# Substitutions in an antibody Fv against ribosomal protein bS20

An arginine on one helix of the target stood at the centre of this site, with the starting antibody's light chain gathered around it. The target was small ribosomal subunit protein bS20 from Bdellovibrionota. All structures and binding outcomes here were computed, not measured.

Target sequence: MANHKSSEKRAKQDIKKNLVNKTNESKMKTSVKKVRDAVTAGDKTAAGEFFKAAQAELRKLAKTGVIKLNTAARRTARLAAQVNGVK

Starting Fv: VH: EVQLVESGPGLVKPSETLSLTCTVSRFSFSGYIWTWIRQPPGKGLEWIGGIDSSRNTDYSSWAKSRVTISVDTSKNQFSLKLSSVTAADTAVYYCARLPFGDPEISDVLDLWGQGTLVTVSS VL: DIQMTQSPSSLSASVGDRVTITCQSIKSIYLDYLGWYQQKPGKAPKLLIYEASNLYSGVPSRFSGSGSGTDFTLTISSLQPEDFATYYCAGEGLDTTVTTFGQGTKVEIK

Modelled complex:
Amino acid sequence: MANHKSSEKRAKQDIKKNLVNKTNESKMKTSVKKVRDAVTAGDKTAAGEFFKAAQAELRKLAKTGVIKLNTAARRTARLAAQVNGVK
Amino acid sequence: EVQLVESGPGLVKPSETLSLTCTVSRFSFSGYIWTWIRQPPGKGLEWIGGIDSSRNTDYSSWAKSRVTISVDTSKNQFSLKLSSVTAADTAVYYCARLPFGDPEISDVLDLWGQGTLVTVSS
Amino acid sequence: DIQMTQSPSSLSASVGDRVTITCQSIKSIYLDYLGWYQQKPGKAPKLLIYEASNLYSGVPSRFSGSGSGTDFTLTISSLQPEDFATYYCAGEGLDTTVTTFGQGTKVEIK
Repeated sequence: MANHKSSEKRAKQDIKKNLVNKTNESKMKTSVKKVRDAVTAGDKTAAGEFFKAAQAELRKLAKTGVIKLNTAARRTARLAAQVNGVK
Repeated sequence: EVQLVESGPGLVKPSETLSLTCTVSRFSFSGYIWTWIRQPPGKGLEWIGGIDSSRNTDYSSWAKSRVTISVDTSKNQFSLKLSSVTAADTAVYYCARLPFGDPEISDVLDLWGQGTLVTVSS
Repeated sequence: DIQMTQSPSSLSASVGDRVTITCQSIKSIYLDYLGWYQQKPGKAPKLLIYEASNLYSGVPSRFSGSGSGTDFTLTISSLQPEDFATYYCAGEGLDTTVTTFGQGTKVEIK
């Protein structure tokens, strides 16, 4: 007979991991938007500070396997170029 | 108003290199990814690759071994070279741009050239 | 490179019909930055919808977009004669910087 409690534990763990991944994706999206808004406002200091937060969120997604390290690096480089373009 | 215009030979022989240039009327190098897309006759759109303001390139997986995208900011141009062409490379080729971080438009191909047909034939 | 699948691949409809086209990606679309494009024969594609749901300037309000993550929808609330065209979705997957187009949906007059 299959172990019903073991199957339920795995199902709950899968649901929790999916929620964590979706939360981290949402945090990354919010962080990138803050960089974009600061760049639009011409606030290089705020853009730089928000960039550090966005980079940390992209790194987190890479560590959890949601994105590859090379993808995180490319996206970080794109954001850095936007921040560096602010006068 | 920004306009993109593709130029280059309309006929290319098999095994040779297809070479196209996109001229941009008001080139703002930063803030965009400059992009090539193609469409074989009667088929869908196929993304080839793009180049950003740091000259970093991204290519579709099929394009990596045969495609080079480059930019000449002094001429307001970016270019496509596709090596070792076959009849399967016959398509309409479009240039387009992808703004990144623009407050009004973000991360979609907002402006396209008219397209140029390139035929690969003996 | 991600896979993006549009449904249906083609459809026939009458003027005034409500048309719904879906776009499904195997991976989440980066920042939900999905675009919808219209292409008429012999013409370059035109942007209709950006960021999944925002109407591009000059596009009639009968066009709307919705969705997030992996599932996106383009709706034409009342099809007009000028809307007979092929429609494409496109975006980057979460795990790649390569843009992918869906295979297209041809909308034909019945």

HC and LC mark the binder's heavy and light chains, each numbered sequentially; residues without either label belong to the target.

That central residue was Arg75. LC Tyr30 lay against it, LC Glu92 formed a salt bridge with it, and CDR-L3 offered it backbone hydrogen bonds. HC Asp58 paired with nearby Arg74 and Arg78, while on another helix Met28, Lys29 and Val32 met LC Leu31. Each trial was built on, and compared with, the working design, meaning the best one up to then.

## CDR-H3 and the light-chain loops

With HC aspartate 102 changed to leucine, the binder was predicted to hold the target more tightly. Neither side chain made a steady contact, but HC Asp107 gained a salt bridge with Arg36. Any benefit was probably indirect, perhaps through how CDR-H3 settled. This became the working design.

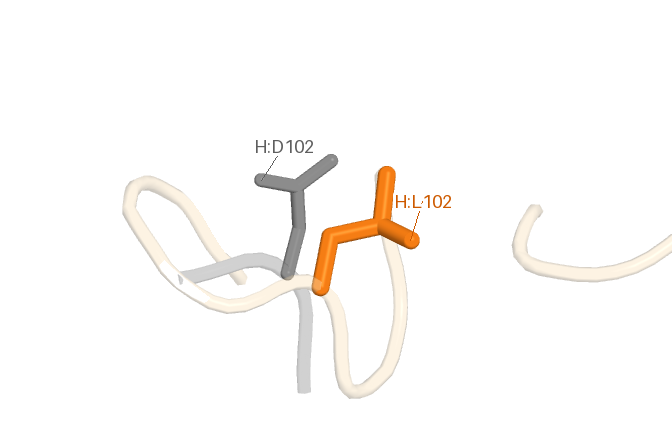
HC aspartate 102 to leucine, with no target residue close enough to draw; close-ups show old side chains in gray, new ones in orange and target residues in blue. Only one of the repeated predictions is pictured each time, with dashes for its possible hydrogen bonds; some don't hold up in repeat predictions, and the text doesn't count them.

The second trial combined HC glycine 101 to histidine, LC tyrosine 30 to leucine and LC glutamate 51 to tryptophan, which badly hurt predicted binding. No reliable complex emerged. Beforehand, LC Tyr30 had rested on Met28 and Arg75, HC Gly101 had only grazed Gln82, and LC Glu51 had no steady partner in that model. Losing the aromatic ring could explain it, but so could either bulky addition.

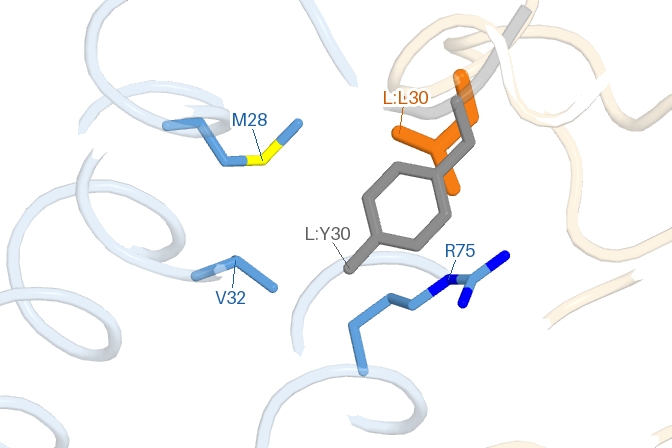
LC tyrosine 30 to leucine, beside Met28, Val32 and Arg75.

A variant with LC tyrosine 56 to glutamine, LC glycine 93 to leucine and LC threonine 96 to aspartate outperformed the working design in the prediction. LC position 56 had no steady contact before or after, and LC positions 93 and 96 kept their backbone hydrogen bonds to Arg75. The contacts therefore did not explain the gain, although replacing a glycine may have steadied the loop. All three substitutions were carried forward.

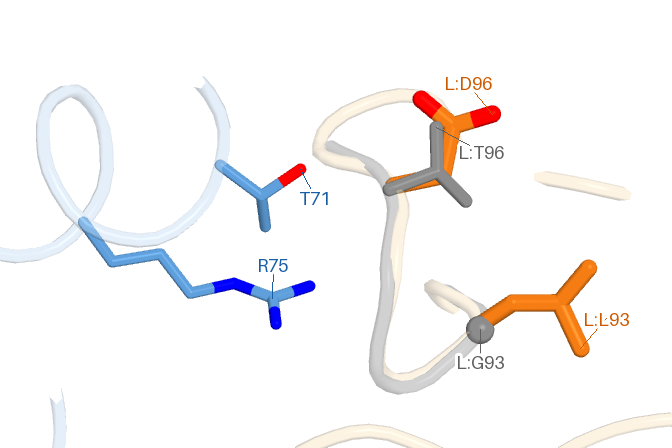
LC glycine 93 to leucine and LC threonine 96 to aspartate, near Thr71 and Arg75.

## CDR-L1 and the heavy-chain contacts

LC leucine 31 to tryptophan, on its own, appeared to compromise modelled binding severely. Leucine had packed against Lys29 and Val32, whereas tryptophan gave no dependable docking. A broad, rigid indole probably could not fit against that helix face, so leucine stayed.

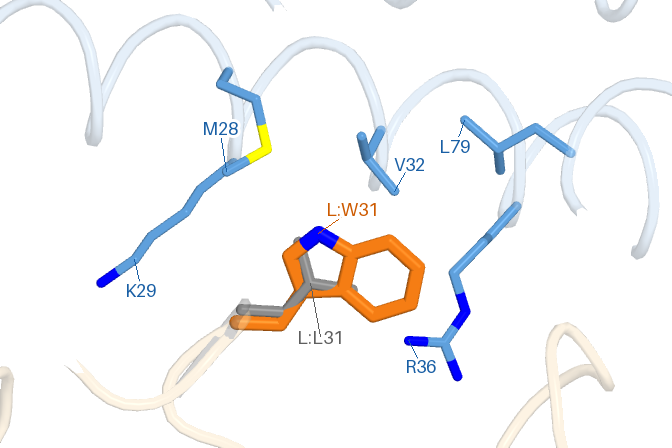
LC leucine 31 to tryptophan, among Met28, Lys29, Val32, Arg36 and Leu79.

With HC glycine 101 to asparagine and LC tyrosine 30 to glutamine, the binder was expected to bind far more loosely. The pose shifted: LC Gln30 hydrogen-bonded to Thr71 instead of covering Met28 and Arg75, and HC Asn101 lay against Leu79. LC Leu31 now met Met28 and Arg75, and HC Asp107 paired with Arg75. However, the backbone bonds from LC Leu93 and LC Leu94 to Arg75 disappeared, as did the HC Asp58 bridge to Arg74. The new contacts apparently could not replace the old ones, and the pair was dropped.

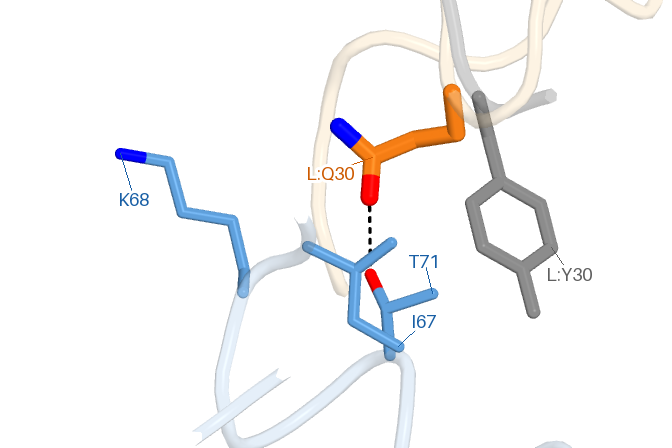
LC tyrosine 30 to glutamine, with the old binder overlaid on the new pose near Ile67, Lys68 and Thr71.

The next trial paired HC asparagine 56 to tyrosine with LC leucine 31 to methionine, which helped predicted binding. The asparagine had lacked a steady contact, while HC Tyr56 packed on Arg74 and hydrogen-bonded to Asn70. LC Met31 kept Lys29 and Val32 and also reached Lys33. Tyrosine suits an arginine's flat guanidinium group, and flexible methionine can follow a surface that tryptophan may have crowded. Either could have supplied the gain, and both entered the working design.

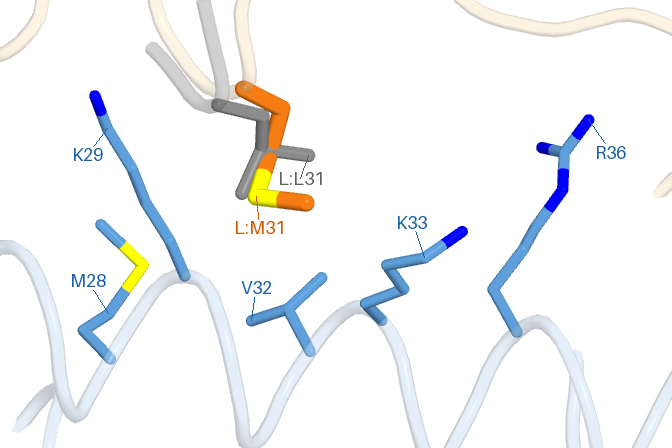
LC leucine 31 to methionine, alongside Met28, Lys29, Val32, Lys33 and Arg36.

## The Arg36 side of the interface

The variant carrying HC serine 106 to arginine and LC tyrosine 30 to asparagine fell far below the working design in computed binding. It found no convincing placement on the target. HC Ser106 had hydrogen-bonded to Arg36, so an arginine there risked charge repulsion, while asparagine offered little to cover Met28 and Arg75. Neither substitution was kept.

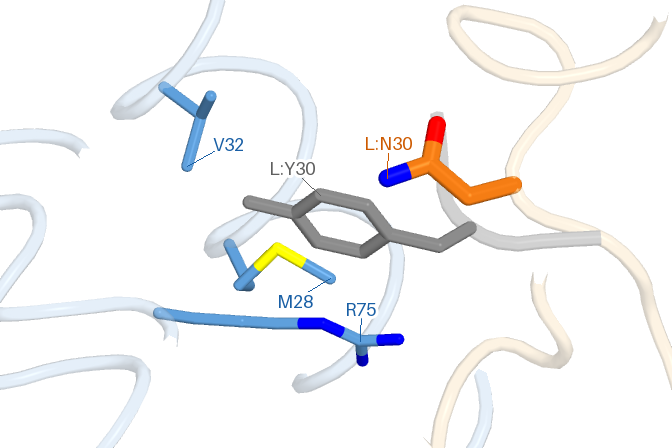
LC tyrosine 30 to asparagine, overlaid on the earlier design's pose beside Met28, Val32 and Arg75.

HC glutamate 104 to glycine appeared neutral in the model. Both residues only brushed Arg36, suggesting that this acid contributed little despite the nearby positive charge. The backbone bond from HC Phe100 to Gln82 was lost without evident cost. The working design stood.

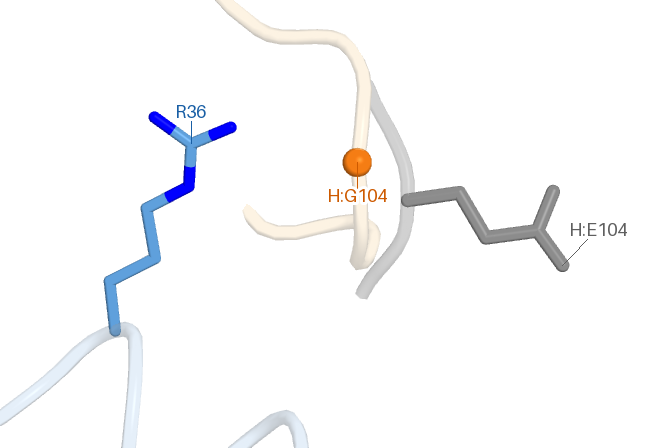
HC glutamate 104 to glycine, near Arg36.

With HC proline 103 to phenylalanine, HC aspartate 107 to arginine and LC tyrosine 30 to serine, the binder was predicted to bind much more weakly. No trustworthy pose resulted. HC Pro103 had been at the fringe of Arg36 and Thr40, and HC Asp107 at the fringe of Arg78. The variant both removed the ring over Met28 and Arg75 and put positive charge near a basic surface, so the cause could not be isolated.

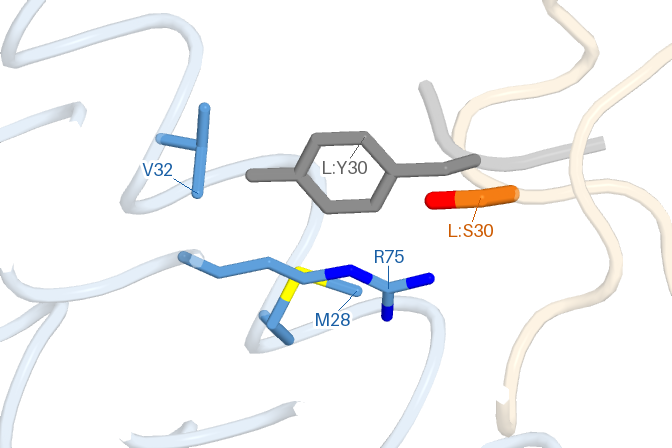
LC tyrosine 30 to serine, next to Met28, Val32 and Arg75.

## Around Arg74, Arg75 and Arg78

Another trial brought together LC tyrosine 30 to phenylalanine, LC leucine 93 to tyrosine and LC aspartate 95 to glutamate, which greatly hurt modelled binding. Locally, much survived. LC Phe30 still covered Met28 and Arg75, and LC Tyr93 kept the backbone bond to Arg75. LC Glu95 retained Ile67 and Thr71 and added a backbone bond with Lys68.

The pose moved, though. HC Tyr56 traded its packing on Arg74 for a backbone bond and packing on Asn70, HC Ile33 came against Arg74, and HC Phe100 lost its bond to Gln82. Larger CDR-L3 side chains may have displaced the binder, or the tyrosine hydroxyl may have mattered. The variant was set aside.

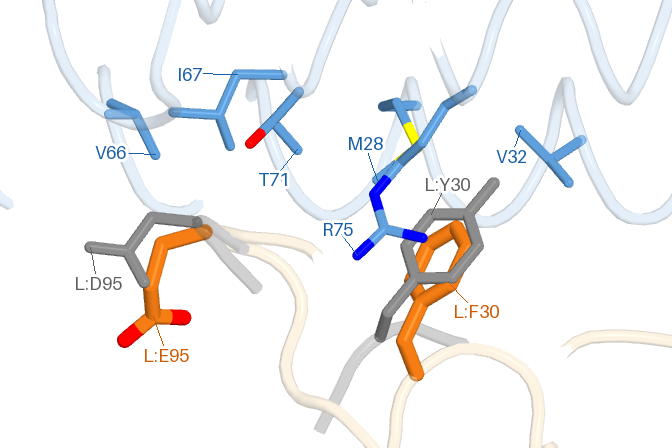
LC tyrosine 30 to phenylalanine and LC aspartate 95 to glutamate, with Met28, Val32, Val66, Ile67, Thr71 and Arg75.

The double reversion of HC leucine 102 to aspartate and LC aspartate 96 to threonine matched the working design in the prediction. HC position 102 lost a faint touch on Arg36, HC Pro103 gained a backbone bond to that arginine, and LC Thr96 kept the backbone bond to Arg75. Neither earlier substitution seemed essential in this background, but both remained in the working design.

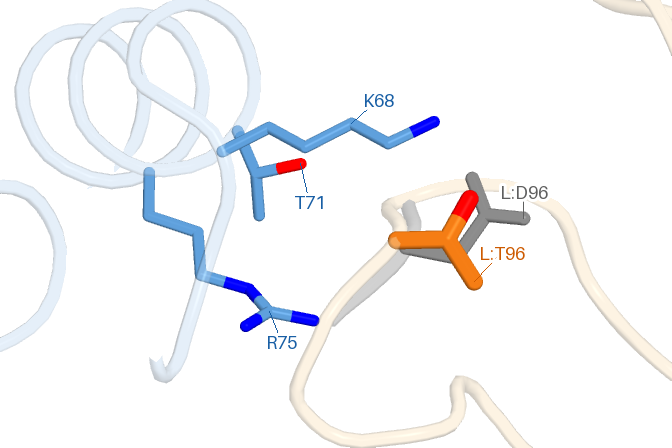
LC aspartate 96 to threonine, near Lys68, Thr71 and Arg75.

HC isoleucine 33 to aspartate with HC proline 103 to tyrosine appeared to leave computed binding unchanged. Where isoleucine had merely skimmed Arg74 and Arg78, HC Asp33 formed salt bridges with both, but HC Asp58 lost its bridge to Arg74. The acids may simply have competed for one partner. HC Tyr103 hardly reached Thr40, and HC Glu104 gained a backbone bond to Arg36. The pair was not retained.

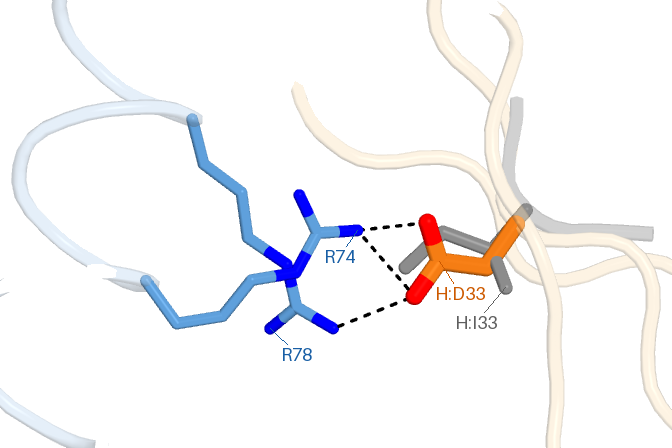
HC isoleucine 33 to aspartate, facing Arg74 and Arg78.

With LC aspartate 96 changed to valine, the binder was expected to bind as before. The backbone bond to Arg75 persisted, as it had with threonine. Acidic, polar and hydrophobic residues all served, suggesting that the main chain did the work here. Aspartate stayed.

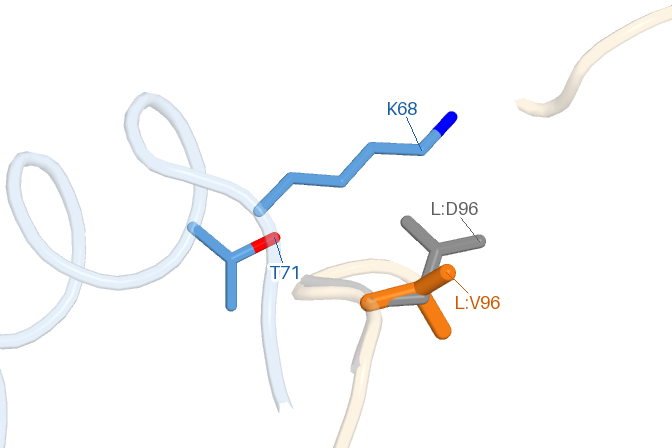
LC aspartate 96 to valine, near Lys68 and Thr71.

## CDR-H3 and its light-chain neighbours

HC serine 106 to tryptophan neither helped nor hurt predicted binding. The hydrogen bond to Arg36 gave way to packing on Arg36 and Gln82, apparently an even exchange. Serine was kept, but the room for an indole suggested that size alone had not undone the earlier arginine variant.

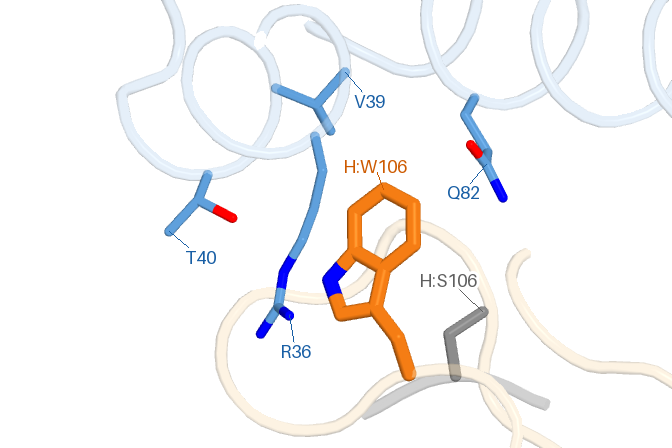
HC serine 106 to tryptophan, among Arg36, Val39, Thr40 and Gln82.

The variant with HC glycine 101 to aspartate and LC threonine 97 to isoleucine ran level with the working design in the model. HC Asp101 grazed Gln82 just as glycine had, and LC position 97 moved its packing from Thr71 and Arg74 to Arg74 and Arg78. Neither was adopted. Glycine was evidently not required at HC position 101, which made LC Tyr30 the likelier issue when both had changed together.

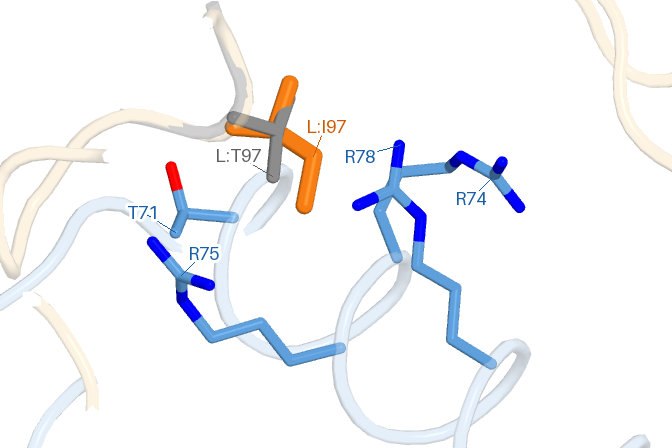
LC threonine 97 to isoleucine, beside Thr71, Arg74, Arg75 and Arg78.

HC isoleucine 105 to phenylalanine with LC aspartate 32 to phenylalanine appeared to damage predicted binding heavily. No reliable complex formed, although the original residues had only lightly touched Arg36 and Lys29, respectively. Those faint contacts did not explain so large a loss; crowding or the removal of an acid near Lys29 might.

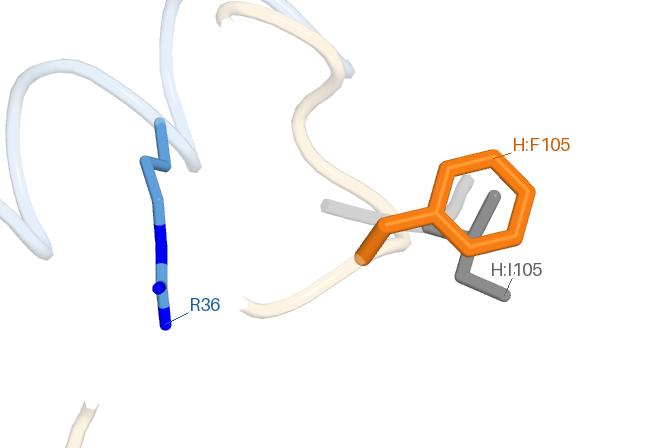
HC isoleucine 105 to phenylalanine, near Arg36.

## The resulting complex

The best design overall came from the sixth trial and carried HC Tyr56, HC Leu102, LC Met31, LC Gln56, LC Leu93 and LC Asp96. It had a confidently modelled interface and far better predicted binding than the starting Fv.

Final Fv: VH: EVQLVESGPGLVKPSETLSLTCTVSRFSFSGYIWTWIRQPPGKGLEWIGGIDSSRYTDYSSWAKSRVTISVDTSKNQFSLKLSSVTAADTAVYYCARLPFGLPEISDVLDLWGQGTLVTVSS VL: DIQMTQSPSSLSASVGDRVTITCQSIKSIYMDYLGWYQQKPGKAPKLLIYEASNLQSGVPSRFSGSGSGTDFTLTISSLQPEDFATYYCAGELLDDTVTTFGQGTKVEIK

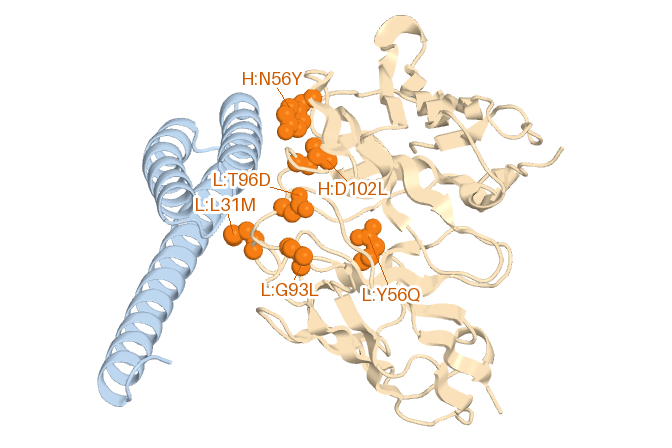
The whole final complex, with the target in pale blue, the binder in pale orange and side chains that differ from the start as orange spheres.

## What this target wants from a binder

The predictions favored surrounding Arg75 with LC Tyr30, the LC Glu92 carboxylate and the CDR-L3 backbone. Every variant lacking that tyrosine fared far worse, though each carried other substitutions too. Hydrophobic LC Leu94 covered Glu25 and Ile67, with LC Asp95 beside Ile67 and Thr71. Against Lys29 and Val32, LC position 31 favored an aliphatic chain, leucine or methionine.

The other arginines were met by acids and rings. HC Asp52, HC Asp58 and HC Tyr56 held Arg74, while HC Asp58, LC Glu92 and HC Phe100 held Arg78. Arg36 paired with LC Glu51 and accepted either serine or tryptophan at HC position 106.

The clearest thing to avoid was tryptophan at LC position 31. On the weaker evidence of combined substitutions, the predictions also disfavored new arginines in CDR-H3 and phenylalanines at HC position 105 and LC position 32 together. Another acid facing the already paired Arg74 and Arg78 brought no evident gain.